Substitutions in a minibinder against CA_C2825

The target was the UPF0178 protein CA_C2825 from Clostridium acetobutylicum.

Target sequence: MKIYVDADACPVVSIVERVAQEMKIPVTLLCDTNHILNSTYSDIKIIGAGADAVDFALINLCHRGDVVVTQDYGVAAMALGKGAYAIHQSGKLYENDNIDRMLMERHIAKKARRASSKNHMKGPRKRTSEDDERFEAAFRRLIMRGKV

Starting minibinder: GFSPLEQRILEHMEVFPEYGPKMSVAILLYFIDKHVDPLELEKTFSEKFKNRLKENYPSAYKVLEILMQ

The two are predicted to dock like this:
Amino acid sequence: MKIYVDADACPVVSIVERVAQEMKIPVTLLCDTNHILNSTYSDIKIIGAGADAVDFALINLCHRGDVVVTQDYGVAAMALGKGAYAIHQSGKLYENDNIDRMLMERHIAKKARRASSKNHMKGPRKRTSEDDERFEAAFRRLIMRGKV
Amino acid sequence: GFSPLEQRILEHMEVFPEYGPKMSVAILLYFIDKHVDPLELEKTFSEKFKNRLKENYPSAYKVLEILMQ
């Protein structure tokens, strides 16, 4: 089991690293050239070209049984297609039986927002310590499932 | 030929053929989410591209049909 993180917009990197280090699971953090990452534990891969380059670099590296941490439903769908696990920063596990529906519903919601002059997107609420606790608990359960 | 977007989609589907129809659907939905204006979906993809999906990636073709309705 290896862990791959899209680190560019990931608020849970420190939690991932702490839990993975405790359980001695390798972590790779992927980012573009416009980010500064420091880690004493994780491998850092800086991916330097194109908007989709980080996403496909992550997908090319992951294999069956690996864990992908991402907020991008399209990246999650591809990871699940390779037999990896995928987890959102909220602690939600992406599942094969619902990911296509979630992406299609996302498209429909984006279409509705684009058709409306009001653009009624409820902004994401700020993360709290409870959000971090939910992610950590879910992430630990996911990893423990792979070690048992 | 194919547009640059259509070419990118087909090229990525060819890279991951061993992962079956689920991967082709995921790739299609990824590019739609990232690169297609939702109001322009119905006129983004040519008939040539749709026929190629129908022939080679029928699961992705079915998903595209649903989104265009």

All structures and outcomes here were predicted, not measured, and real binding may differ.

Swapping in L41V left the design a weaker predicted binder, so the starting sequence remained the baseline. In the binder's third helix, L41 had rested against the target's H107. Valine is a carbon shorter and hardly reached the ring, which suggests that this position needed leucine's length.

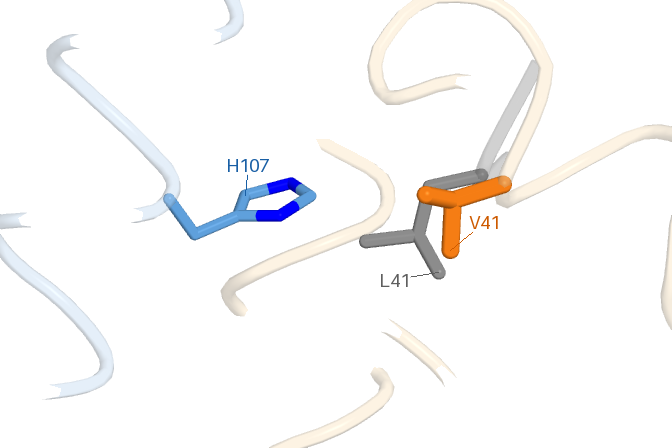
L41V beside the target's H107, with the old side chain in gray, the new one in orange and target residues in blue. The close-ups each come from a single predicted structure, whose polar contacts are dashed; some don't hold up in repeat predictions, and the text doesn't count them.

L67Q, in the binder's fifth helix, was expected to lower affinity and was dropped. Leucine had lain against both M104 and H107 of the target, while glutamine kept only M104. A polar amide was probably a poorer cover for this patch of methionine and ring surface.

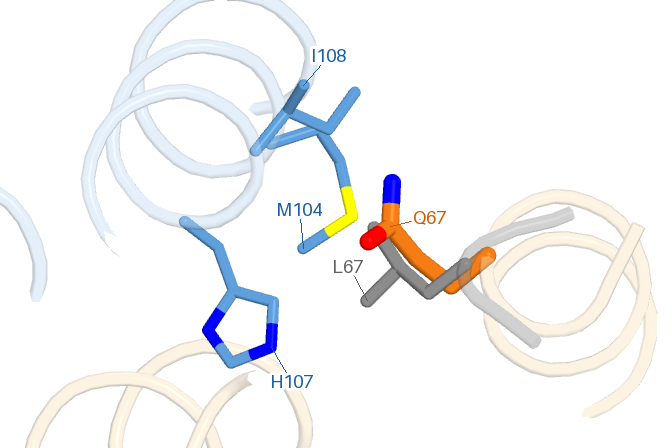
L67Q with the target's M104, H107 and I108.

Compared with the baseline, the D33E mutant came out slightly better in the prediction and replaced it. In the binder's second helix, aspartate had formed salt bridges to the target's R106 and K110 while sitting near the like charge of its D72. Glutamate kept the R106 bridge and a backbone hydrogen bond to K110, but lost the K110 bridge and stayed near D72. Although the binder's V25 newly touched the target's D100, the contacts did not clearly explain the small gain.

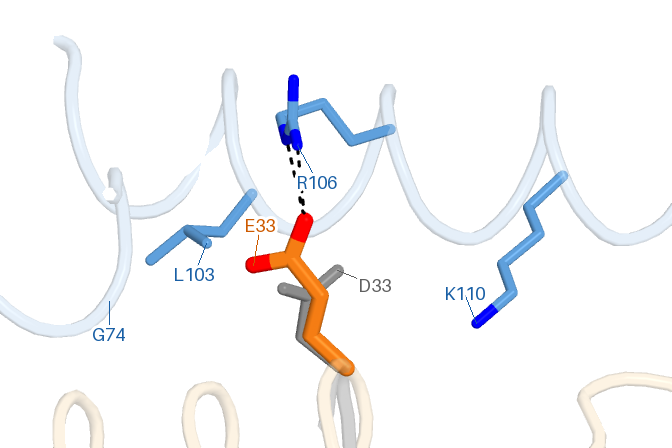
D33E with the target's G74, L103, R106 and K110.

The binder with K22T and V63D was predicted to bind less tightly than the baseline, and neither substitution was kept. K22, in the second helix, had made a salt bridge to the target's D100 and a hydrogen bond to the backbone of its N96. Threonine made neither. In the fifth helix, the new D63 still touched the target's M104 but brought a negative charge close to D100. Either change could have hurt, since one removed an attraction to that aspartate and the other added a repulsion.

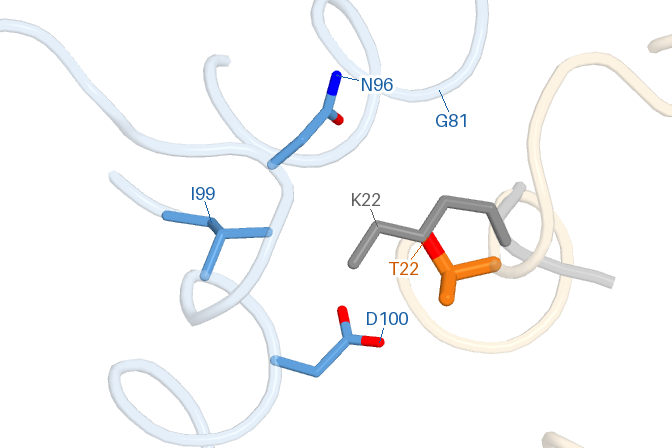
K22T with the target's G81, N96, I99 and D100.

Introducing I32V in the second helix made for a weaker binder in the model, so isoleucine stayed. Both side chains leaned on the target's H107, but the mutant lost the backbone hydrogen bond between the binder's neighboring E33 and the target's K110. The smaller residue may have let this stretch settle differently.

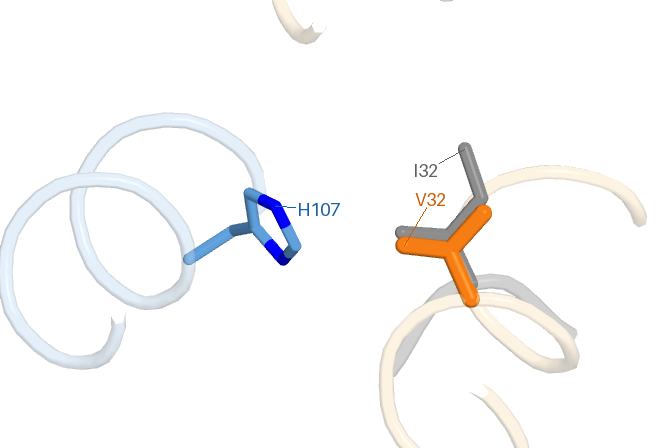
I32V with the target's H107.

P17K and E33D together were expected to raise affinity, and this mutant became the baseline. Restoring aspartate recovered the salt bridge to the target's K110. Position 17, in the binder's first helix, had no lasting target contact as proline or lysine, but the adjacent F16 gained contact with the target's F56 and left its K82. Since aspartate alone had been slightly behind glutamate, P17K was the likelier source of the gain, perhaps because removing a proline eased the helix.

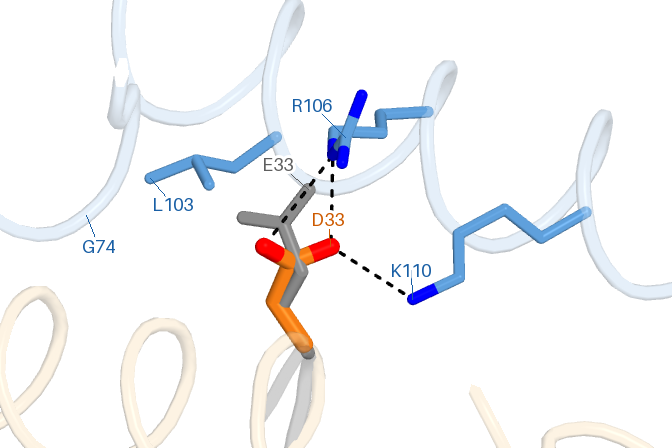
E33D with the target's G74, L103, R106 and K110.

Set against that baseline, the mutant with V15K and D33E was computed to be better, and both substitutions were carried forward. V15, in the first helix, had made no consistent target contact, whereas the longer lysine reached the target's N60 with a hydrogen bond. Glutamate at 33 kept the salt bridge to the target's R106 and gave up K110, and this time it also cleared D72. The new bond and the reduced repulsion may both have helped, but their shares could not be separated.

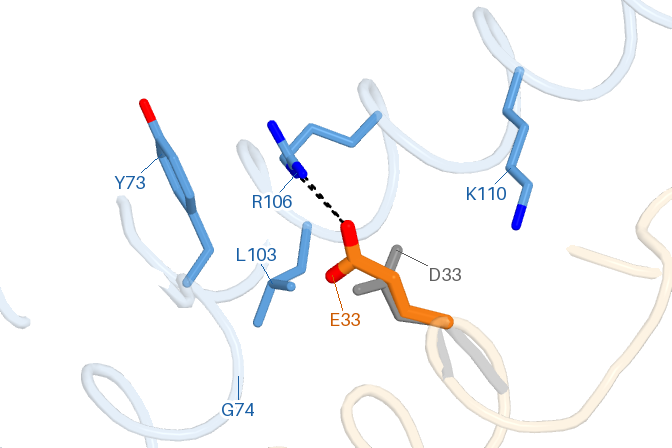
D33E with the target's Y73, G74, L103, R106 and K110.

With H12Y and A26F, the binder was predicted to hold the target about as tightly as the baseline, which stayed in place. In the first helix, tyrosine lay against the target's F56 just as histidine had. In the second, phenylalanine kept alanine's contacts with the target's A77 and M78 and extended to G81, I99 and D100. However, the binder's K22 lost its salt bridge and K15 its hydrogen bond, which may have offset the extra packing.

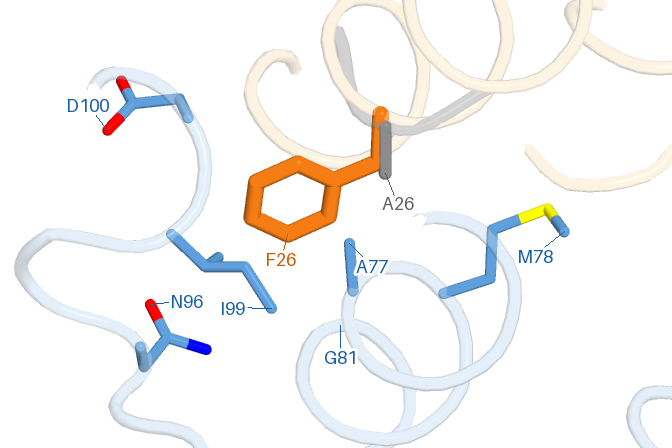
A26F with the target's A77, M78, G81, N96, I99 and D100.

Swapping in Y19D and E33D gave a weaker predicted binder, and the pair was discarded. Aspartate at 19, in the first helix, still touched the target's K82, though without tyrosine's broad ring. Aspartate at 33 regained the bridge to the target's K110 but again sat near D72. The binder's K15 and K22 also lost their hydrogen bonds to the target. Either substitution could have been responsible.

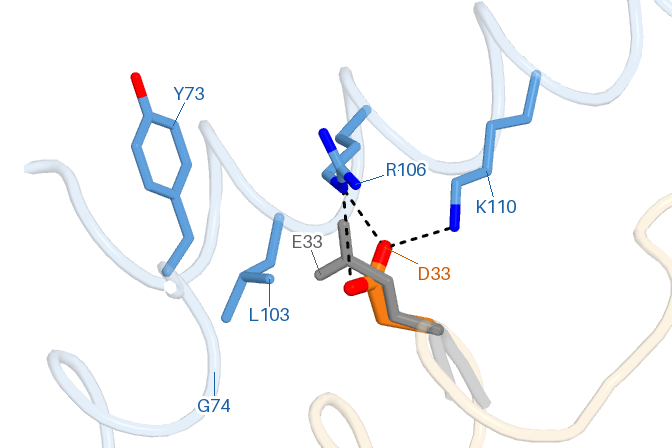
E33D with the target's Y73, G74, L103, R106 and K110.

P38Y, at the start of the binder's third helix, was expected to reduce affinity and was not kept. Proline had nestled against the target's K110 and K111. Tyrosine retained both and added packing and a hydrogen bond with H107, so the local contacts did not explain the decline. Proline often suits the first turn of a helix, and its shape may have mattered more.

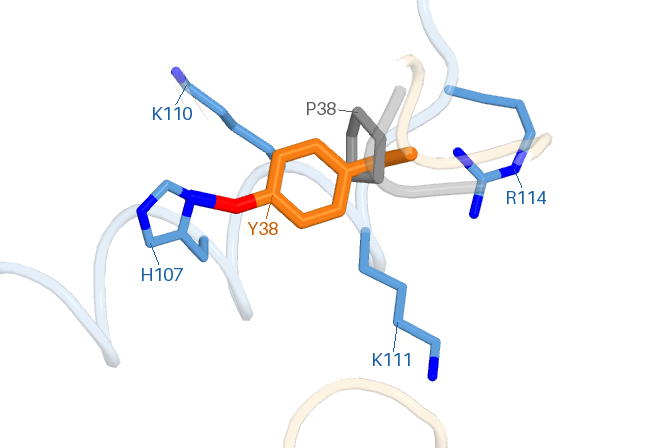
P38Y with the target's H107, K110, K111 and R114.

Next to the baseline, P38H fared worse in the prediction, and proline stayed. Histidine touched the target's H107 and R114 as well as K110 and K111, and hydrogen bonded to both lysines' backbones. Farther off, the binder's R8 lost its hydrogen bond to the target's A51 backbone, and K22 lost its salt bridge. As with tyrosine, a larger residue in place of rigid proline may have shifted how the binder sat.

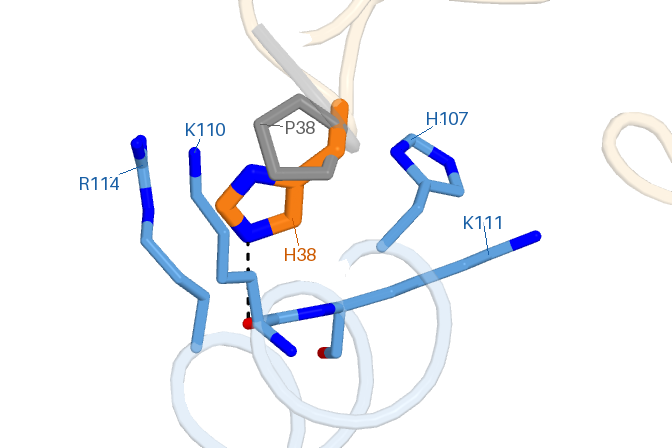
P38H with the target's H107, K110, K111 and R114.

The binder carrying M13F was modelled as binding about as well as the baseline, and the substitution was not adopted. Neither side chain at this first-helix position made sustained contact with the target, which fits the lack of effect.

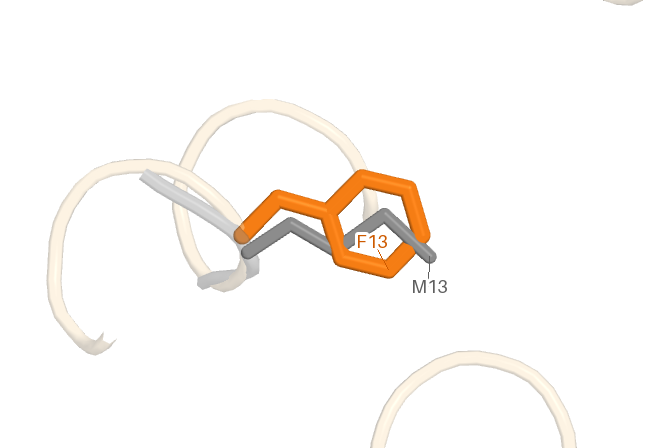
M13F, with no target residue near enough to draw.

Putting M23L and V25H into the second helix weakened predicted binding, so the baseline stood. Leucine kept methionine's contact with the target's M78 but traded K82 for G81. Histidine hydrogen bonded to the target's D100, which valine had simply touched, while the binder's K22 lost its salbridge to that same residue. Histidine may have displaced a better partner, although leucine could also have contributed.

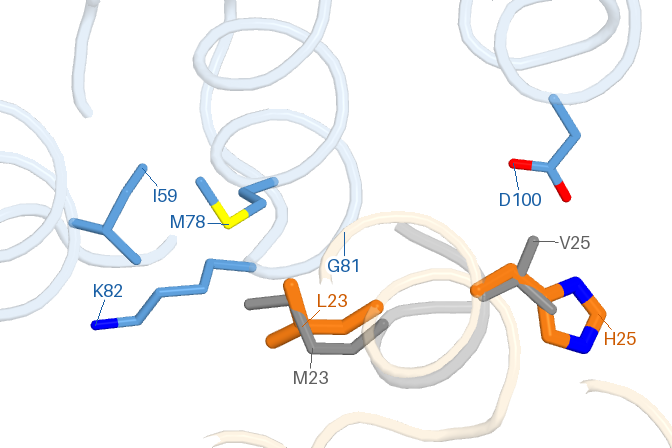
M23L and V25H with the target's I59, M78, G81, K82 and D100.

I32Q was expected to leave affinity roughly intact and was not carried forward. Glutamine preserved isoleucine's packing against the target's H107 and added a hydrogen bond to it, while the binder's K22 lost its salt bridge. Taken with I32V, this hinted that sufficient size mattered more here than being hydrophobic.

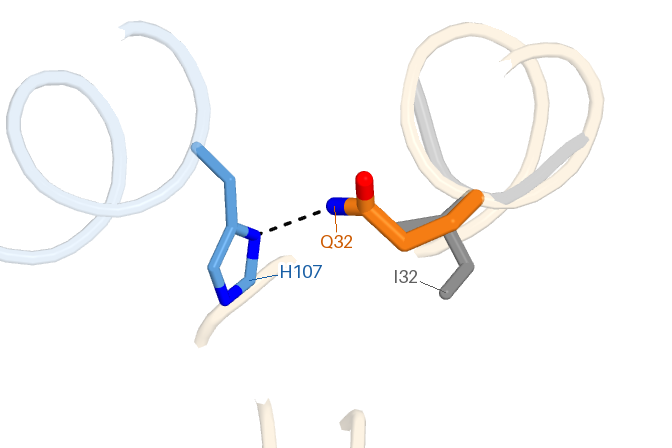
I32Q with the target's H107.

Relative to the baseline, the mutant with M23F and F31R was predicted to be far worse and was rejected. Both positions lay in the second helix. Phenylalanine at 23 kept the target's M78 and K82 and added G81, but the binder's I27 lost touch with M78, possibly through crowding. Arginine at 31 gained a salt bridge to the target's D52 and still met F56, but put a charge where an aromatic ring had been, and the binder's F16 came away from F56. Disturbed hydrophobic packing was a plausible cause, though neither substitution was tested alone.

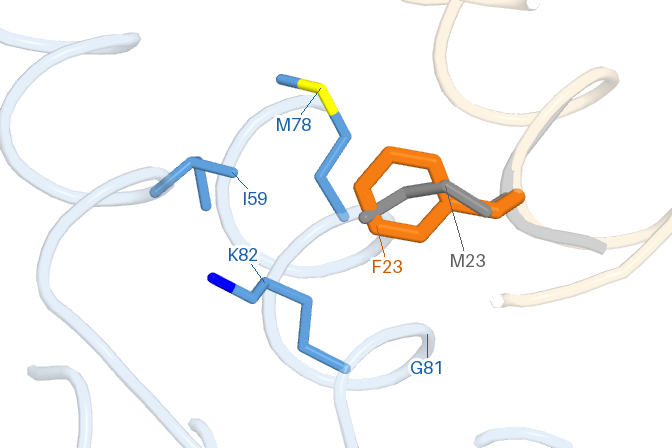
M23F with the target's I59, M78, G81 and K82.

The best design overall carried V15K, P17K and D33E. It was predicted to be far better than the start, with a confidently modelled interface.

Final sequence: GFSPLEQRILEHMEKFKEYGPKMSVAILLYFIEKHVDPLELEKTFSEKFKNRLKENYPSAYKVLEILMQ

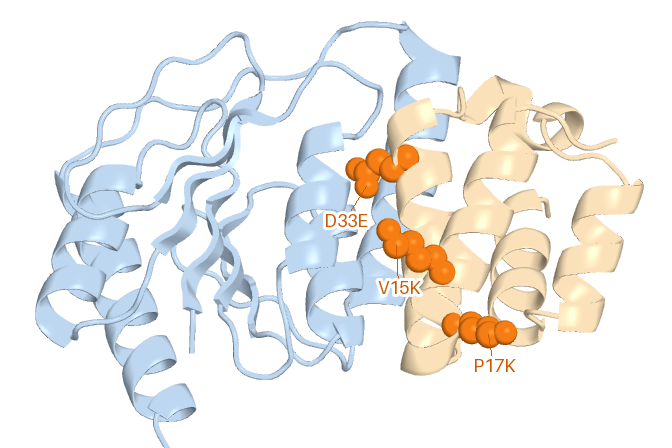
The final complex, with the target in pale blue, the binder in pale orange and the V15K, P17K and D33E side chains as orange spheres.

The predictions favored a binder with a largely hydrophobic center: H12, F16 and F31 against the target's F56, and M23, A26 and I27 against its M78. The binder's Y30 touched both and hydrogen bonded to the target's D52 and D55, though it was never varied. On the target's M104 and H107, they favored leucines at binder positions 41 and 67, and isoleucine or glutamine over valine at 32.

Around that center, the favored design used long, charged side chains: K15 to the target's N60, K22 to its N96 and D100, and E33 to its R106. The binder's R8, K34 and D37 supplied further, untested salt bridges. The predictions also leaned toward lysine over proline at 17, while preferring proline at 38. They argued against shortening side chains that met the target's H107 and, less certainly, against placing acids near its D72 or D100 or disturbing the packing on its F56 and M78. Extra contacts at one position were often no predicted gain when others were lost elsewhere.